# Fitting a nanobody to a GrpB family protein

Let's begin with a cysteine. It sits on a helix among phenylalanines, in a greasy patch bordered by charged side chains, on our target, a GrpB family protein from Gammaproteobacteria. Our binder is a nanobody. Every complex here is a model, and every binding outcome a prediction drawn from it, with nothing measured.

The target: LDIFVGVDKQQLERSVSALKQLGFEEKRDTLRTHQLCMLESTNEQDVALQVVELGSEFECFLTFRDKLRENSSLVGEYNSLKRECEGLEANAYREKKSAFIEGVLSSQ

The starting nanobody: QVQLQESGGGLVQAGGSLRLSCVASGRISIYAAMVWFRQAPGKERKFVAAIFRTVTYYAESVKGRFTISRDNAKNTVHLQMNSLKPEDTAVYYCHSEDGLVNQEYWGKGTQVTVSS

The two are predicted to dock like this:
């Protein structure tokens, strides 16, 4: 489960520090910049946060989430994709998911 | 399953240059970051450089000496390493990560050895 957290300019380090106090730790061996930080829960398996600075190149992560929140037809398409991929290898599912995401983001 | 294959490593004298390449066996999303890490024997793996879309990032220890570039049509990323120093000696790993789909891949690494 990945949760995207948007933060205002120059607030990433403060937000990361607060999340560490809430039981998260920075994930090793991932891209970490002043505008992007991935964290994992120390208390819950499979819970991850991606902290993203608004206005950065990484804002596209939030754009995708927001487009799904505002368009039930896209949510329906995404859910159908998951059902069509039942029984497929995880990589095959992720490739189809990646193509869907690229399509949604390219229609800006 | 996508595979990442590094090449271009080798032995070089201090002050020299090497160009590493990383080729993906399948398509990598344009929204995936391509990252180089390196690991010296007995040490933790450390970030070297990354490219996300058109923006590049560098570890302080390599700024001004290393340049990352990406050719999306060929599913290839390069690391141009100039002014090499003995402390650059390590296995260099290519890494792909896409936070939108929780997808990551690692190459097997290529050895870079910089002699005095």
């Amino acid at each position: 489960l990945d949760i995207f957290v948007g933060v205002d300019k120059q607030q990433l380090e403060r937000s990361v520090s607060a999340l560490k106090q809430l039981g998260f730790e920075e994930k090793r061996d991932t891209l970490r910049t002043h505008q992007l930080c991935m964290l994992e829960s120390t208390n819950e398996q499979d819970v991850a946060l991606q902290v993203v600075e608004l206005g950065s190149e990484f804002e596209c992560f939030l754009t995708f989430r927001d487009k799904l929140r505002e368009n039930s037809s896209l949510v329906g398409e995404y859910n159908s994709l998951k059902r069509e991929c039942e029984g497929l290898e995880a990589n095959a599912y992720r490739e189809k998911k990646s193509a869907f995401i690229e399509g949604v983001l390219s229609s800006q | 399953q996508v595979q990442l294959q590094e090449s271009g490593g080798g032995l070089v004298q201090a002050g020299g240059s090497l160009r590493l390449s990383c080729v993906a066996s399948g398509r990598i999303s344009i929204y995936a970051a391509m990252v180089w890490f390196r690991q010296a024997p007995g040490k933790e793996r450390k970030f070297v450089a990354a490219i996300f879309r058109t923006v590049t990032y560098y570890a302080e220890s390599v700024k001004g000496r290393f340049t990352i570039s990406r050719d999306n049509a060929k599913n290839t990323v390069h690391l141009q390493m100039n002014s090499l120093k003995p402390e650059d000696t390590a296995v260099y790993y290519c890494h792909s990560e896409d936070g939108l789909v929780n997808q990551e891949y690692w190459g097997k690494g290529t050895q870079v050895t910089v002699s005095s």

Numbering runs sequentially along each chain, with no antibody scheme, so that cysteine is the target's C60. Replacements are always in the binder, and each design is built on and compared with the best so far, which I'll call the template.

## 1. S29D/V101I

In CDR1, S29 hydrogen-bonds to the target's E102. In CDR3, V101 rests against the target's K97 and S98. Honestly, the S29D/V101I mutant looks like a step backward in predicted binding.

The pose shifts: the aspartate lies against K97, the isoleucine only grazes Y78 and K97, and binder R27 loses its salt bridge to E102. Repulsion between the aspartate and E102 may contribute. We keep the starting template.

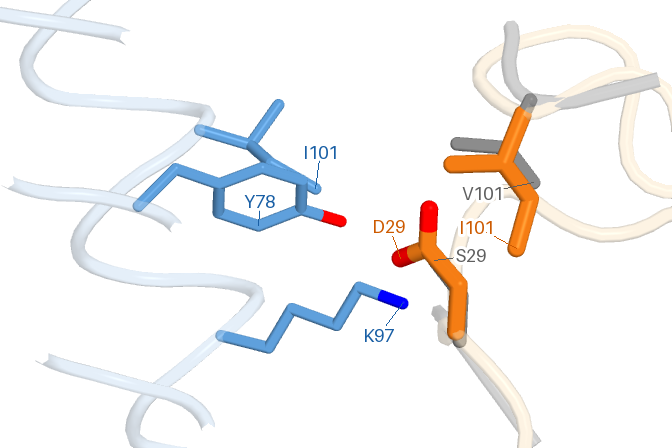
S29D/V101I near target Y78, K97 and I101, with the old binder laid onto the new pose, old side chains gray, new ones orange and target residues blue. Dashes in these pictures mark polar contacts in a single prediction; only those that persist from model to model count as bonds in the text.

## 2. R53N/G99V/N102Y

R53 in CDR2 forms a salt bridge with target E57. In CDR3, G99's backbone hydrogen-bonds to target Q50, and N102 touches target D2. From what the model says, R53N/G99V/N102Y likely has little effect on binding.

The asparagine finds no steady partner, the valine meets F4, Q50 and F61, and the tyrosine stays against D2. New packing may offset the lost polar bonds. The template stands.

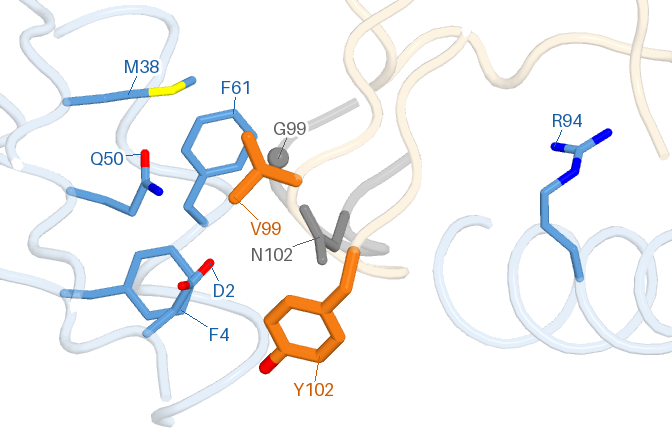
G99V/N102Y with target D2, F4, M38, Q50, F61 and R94.

## 3. Y57F/E104R

Y57 in CDR2 leans on the target's T33 and F58, while E104 in CDR3 pairs with its K27. For Y57F/E104R, the predicted effect on binding is favorable.

The phenylalanine adds a contact with H34. The arginine brings like charge near K27 but lies along T30 and M38, and binder T54 gains a hydrogen bond to target E57. Better packing may outweigh the lost salt bridge, though we can't credit either replacement alone. Both enter the template.

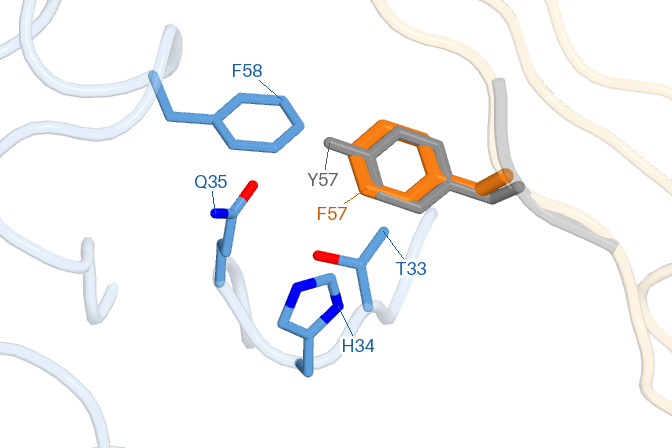
Y57F with target T33, H34, Q35 and F58.

## 4. T54I/R104M/Y105G

We've just seen T54 bond to target E57 and R104 lie along T30 and M38; binder Y105 now touches target R94. In the prediction, T54I/R104M/Y105G renders the binder neither more nor less potent.

The isoleucine merely brushes E57 and the glycine has no steady contact. Methionine keeps the T30 and M38 contacts without the charge, so relief near K27 might balance the losses. Nothing carries forward.

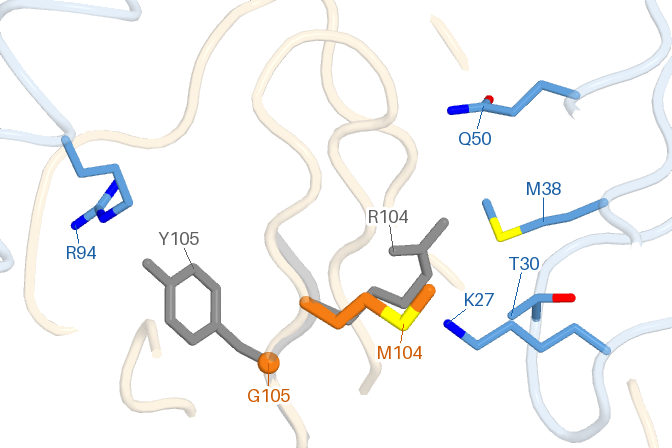
R104M/Y105G with target K27, T30, M38, Q50 and R94.

## 5. G26L

G26 in CDR1 has no steady contact with the target. Honestly, the modeled G26L mutant looks like an improvement.

Leucine settles against N91 and R94 on a target helix, and neighboring binder R27 gains a salt bridge to E95, although binder Y105 lets go of R94. The leucine probably covers surface that glycine left bare, including the hydrocarbon stem of R94. It joins the template.

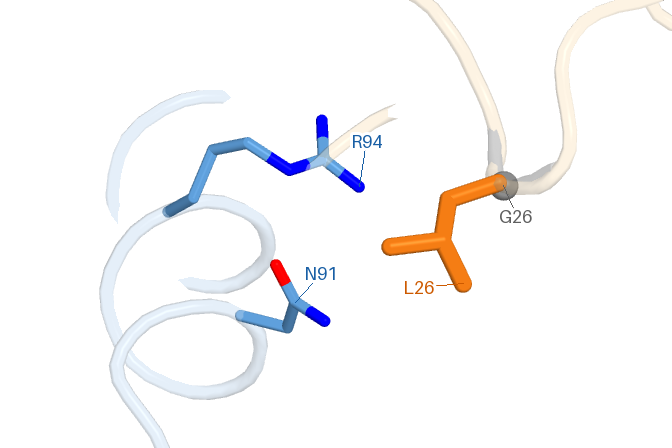
G26L with target N91 and R94.

## 6. S29W/L100F/V101E

S29 bonds to target E102. In CDR3, L100 sits among the target's F61, F64 and I101, and V101 touches its K97. From what the model says, S29W/L100F/V101E likely enhances binding.

Tryptophan spreads across R94, S98 and I101 while still hydrogen-bonding to E102. Phenylalanine extends the hydrophobic contact to C60. Glutamate pairs with K97 and hydrogen-bonds to Y78 and Y93. Meanwhile, binder S25 and R27 gain backbone bonds to N91, as R27 and I30 release E102. Each new side chain seems suited to its surroundings, but this design can't apportion the gain. All three go into the template.

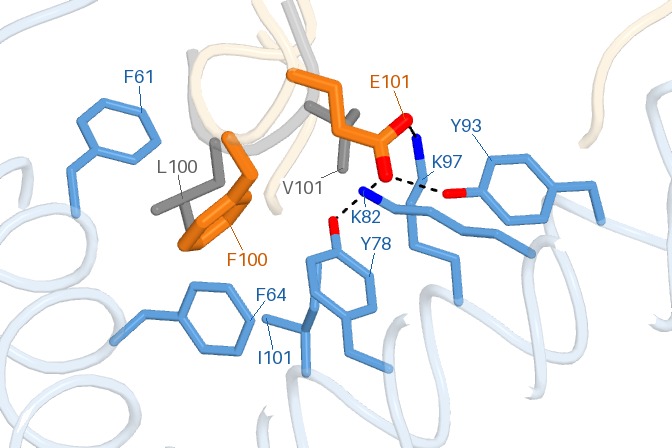
L100F/V101E with target F61, F64, Y78, K82, Y93, K97 and I101.

## 7. F52W/R53K

In CDR2, F52 nestles against the target's E57, F58, C60 and F61. R53 touches C60 and holds E57 by a salt bridge and a bond to its backbone. The predicted effect of F52W/R53K on binding is strongly unfavorable.

Tryptophan has the same neighbors, but lysine keeps only the salt bridge, and binder T54 loses its bond to E57. Either replacement could be disturbing the loop's fit. We keep the template.

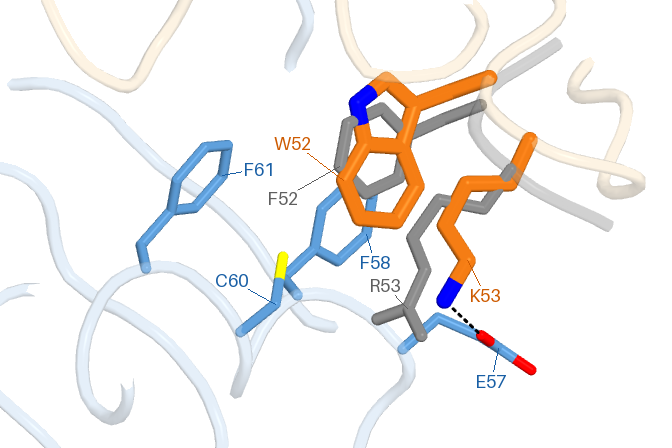
F52W/R53K with target E57, F58, C60 and F61.

## 8. F52W

Now take F52W alone, replacing that same ring beside target C60. F52W renders the binder far less potent in the prediction.

So the tryptophan is enough to do the damage. Its own partners are unchanged and don't explain why. Over in CDR1, though, backbone bonds to target N91 disappear, so perhaps the larger ring nudges the whole binder. The template stays.

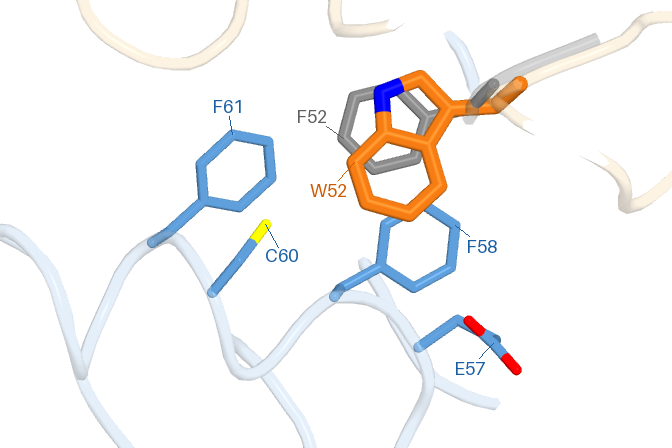
F52W with target E57, F58, C60 and F61.

## 9. Y31R/F52N/F100I

Y31 in CDR1 lies against target C60, E102 and L105, and the binder's F52 and F100 both touch C60 and F61. Honestly, the modeled Y31R/F52N/F100I mutant looks like a long step backward.

Arginine adds a salt bridge to E102, but asparagine touches only E57, and isoleucine no longer reaches C60. Stripping aromatic rings from the greasy patch probably costs more than the new charge pair returns. We take none of these.

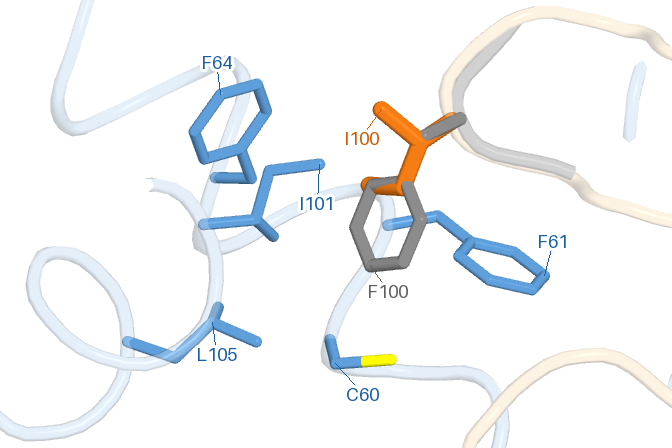
F100I with target C60, F61, F64, I101 and L105.

## 10. L26T/W29A/G99M

L26 covers the target's A90, N91 and R94, W29 spans R94 through E102, and G99's backbone bonds to Q50. From what the model says, L26T/W29A/G99M likely diminishes binding sharply.

Threonine and alanine hardly reach the helix, and the backbone bonds to N91 go. Methionine finds F4, L36, Q50 and F61, but any benefit seems swamped by the losses in CDR1. The template holds.

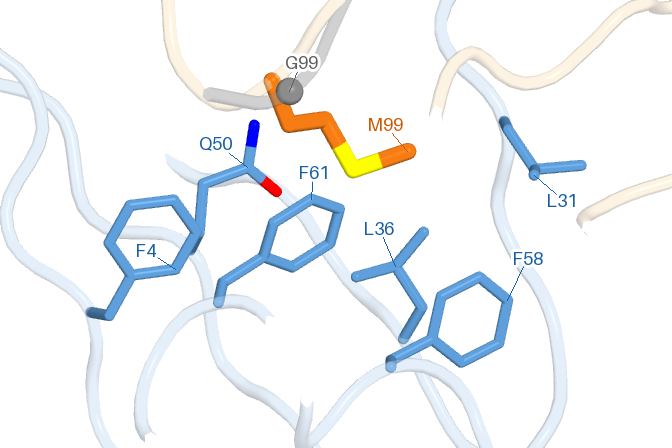
G99M with target F4, L31, L36, Q50, F58 and F61.

## 11. W29S

Here W29, which covers target R94, S98 and I101 and bonds to E102, reverts to serine. The predicted effect of W29S on binding is unfavorable.

Serine still bonds to E102, but the broad contact is gone, along with the backbone bonds to N91. That suggests the ring's value lies in covering the helix and positioning the loop. Tryptophan stays.

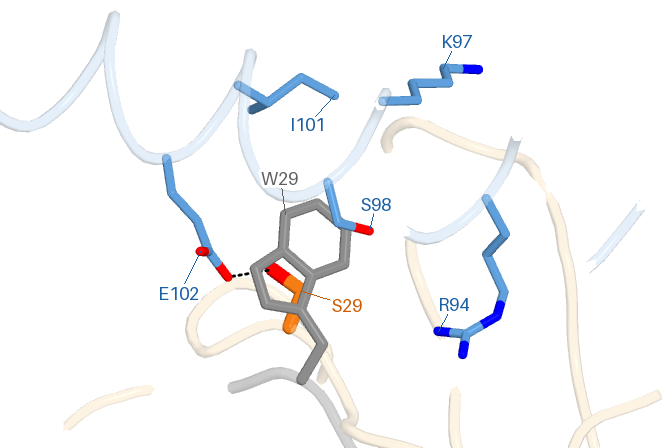
W29S with target R94, K97, S98, I101 and E102.

## 12. R27L

R27 in CDR1 bonds through its backbone to target N91 and R94, and forms a salt bridge with E95. R27L is predicted to render the binder less potent.

Leucine preserves the backbone bonds and still touches E95. With only the salt bridge missing, the charge is probably what matters. We keep arginine.

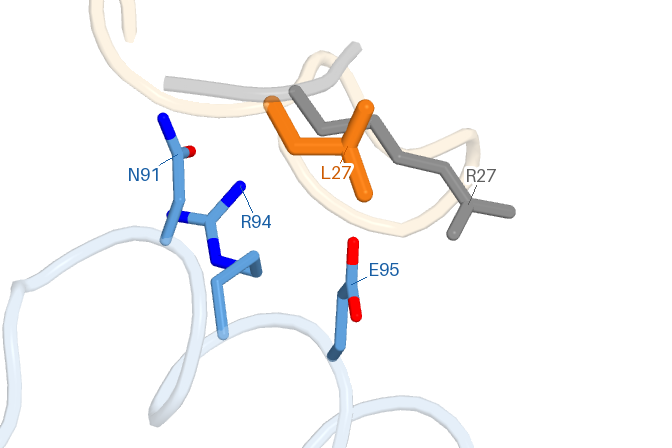
R27L with target N91, R94 and E95.

## 13. R27N/F52L/R104T

R27 pairs with target E95, F52 fills the patch around C60, and R104 now lies along target K27 and T30. Honestly, the R27N/F52L/R104T mutant looks like a major setback in the model.

Asparagine keeps the backbone bonds but loses E95, leucine misses C60 and F61, and threonine has no steady contact. Any of these losses could contribute. The template is unchanged.

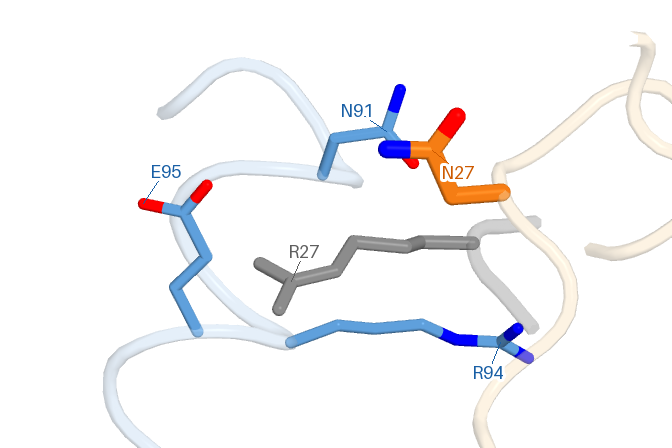
R27N with target N91, R94 and E95.

## 14. I28L/F52A

I28 in CDR1 only skims target R94, while F52 touches target E57, F58, C60 and F61. From what the model says, I28L/F52A likely weakens binding greatly.

Leucine makes no steady contact, and alanine retains only E57 and F58. Since I28 touched so little, I suspect the missing ring, though this pair doesn't isolate it. Neither is kept.

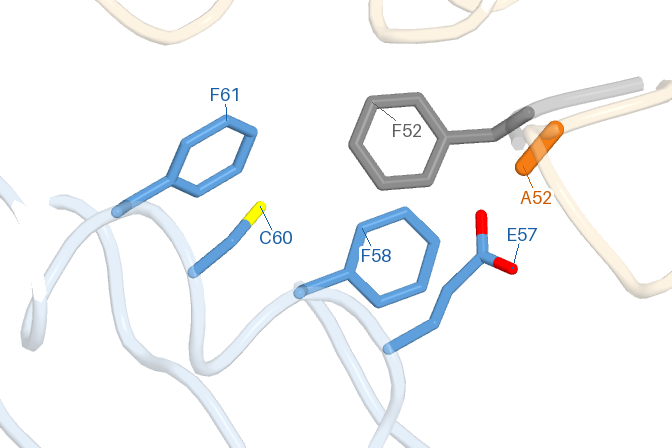
F52A with target E57, F58, C60 and F61.

## 15. W29S/E101V

W29 lies along the target helix, and E101 engages target Y78, Y93 and K97. For W29S/E101V, the predicted effect on binding is unfavorable.

Serine keeps just the E102 bond, and valine touches only K97, without a salt bridge. Because W29S alone also sets the design back, the glutamate's own share remains uncertain. The template keeps both residues.

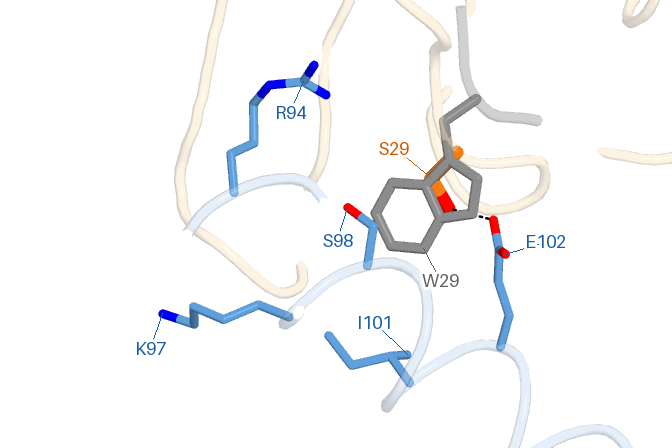
W29S with target R94, K97, S98, I101 and E102.

## 16. A50M

A50 in CDR2 touches L31 on a target loop. In the model, A50M renders the binder less potent.

Methionine reaches F58 as well, but the binder's framework F37 loses target D29 and T30, and binder N102 loses D2. The longer side chain may prop the surfaces apart. Alanine stays.

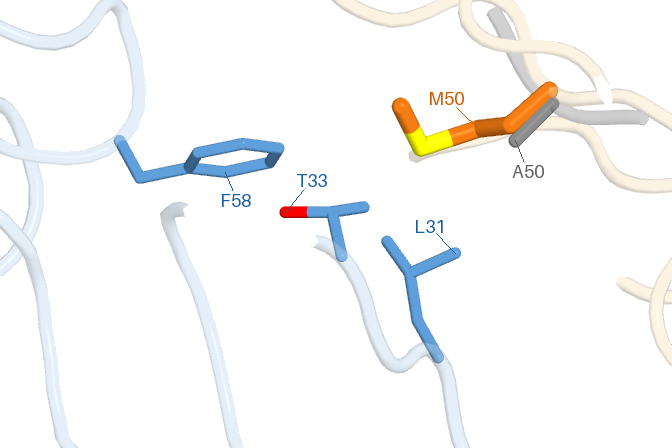
A50M with target L31, T33 and F58.

## 17. F52H

Here the ring of F52, lying against target E57, F58, C60 and F61, becomes histidine. Honestly, the F52H mutant looks like a big step backward in predicted binding.

Histidine hydrogen-bonds to E57 but loses C60 and F61, and CDR1's backbone bonds to N91 go too. With tryptophan also faring badly, this spot seems to need both phenylalanine's size and its nonpolar face. The template stands.

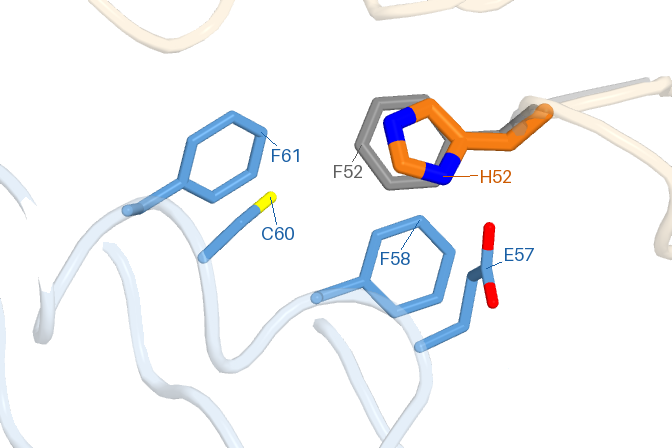
F52H with target E57, F58, C60 and F61.

## What this target wants

The best design overall is design 6, carrying G26L/S29W/Y57F/L100F/V101E/E104R. It is predicted to bind far better than the starting nanobody, with a confidently modeled interface.

Its sequence: QVQLQESGGGLVQAGGSLRLSCVASLRIWIYAAMVWFRQAPGKERKFVAAIFRTVTFYAESVKGRFTISRDNAKNTVHLQMNSLKPEDTAVYYCHSEDGFENQRYWGKGTQVTVSS

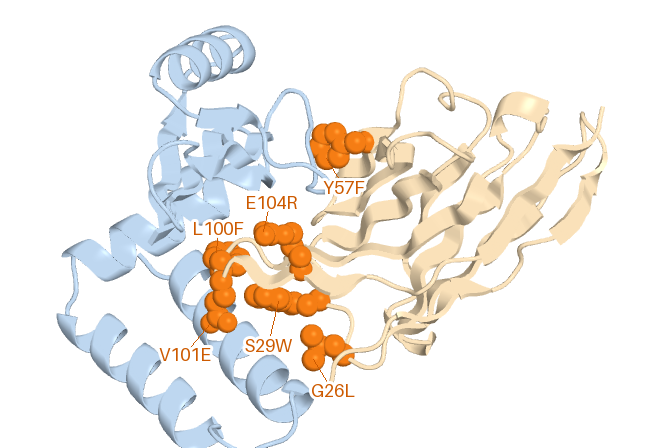
The whole final complex, with the target pale blue, the binder pale orange and side chains that differ from the start as orange spheres.

The predictions favor aromatic cover for the patch around the target's C60 and F61, above all phenylalanine at binder position 52, with Y31 and F100 alongside. Along the target helix from N91 to E102, they favor leucine at binder position 26, a positive charge at 27 facing E95, and tryptophan's broad ring at 29. The binder's E101, facing target K97 and its nearby tyrosines, belongs to the favored combination, as do F57 and R104, but none of these, nor F100, is tested alone.

They argue against larger or more polar rings at binder position 52, and probably smaller side chains too, against shrinking 29 or removing the charge at 27, and against a long side chain at 50, where an added contact comes with losses elsewhere.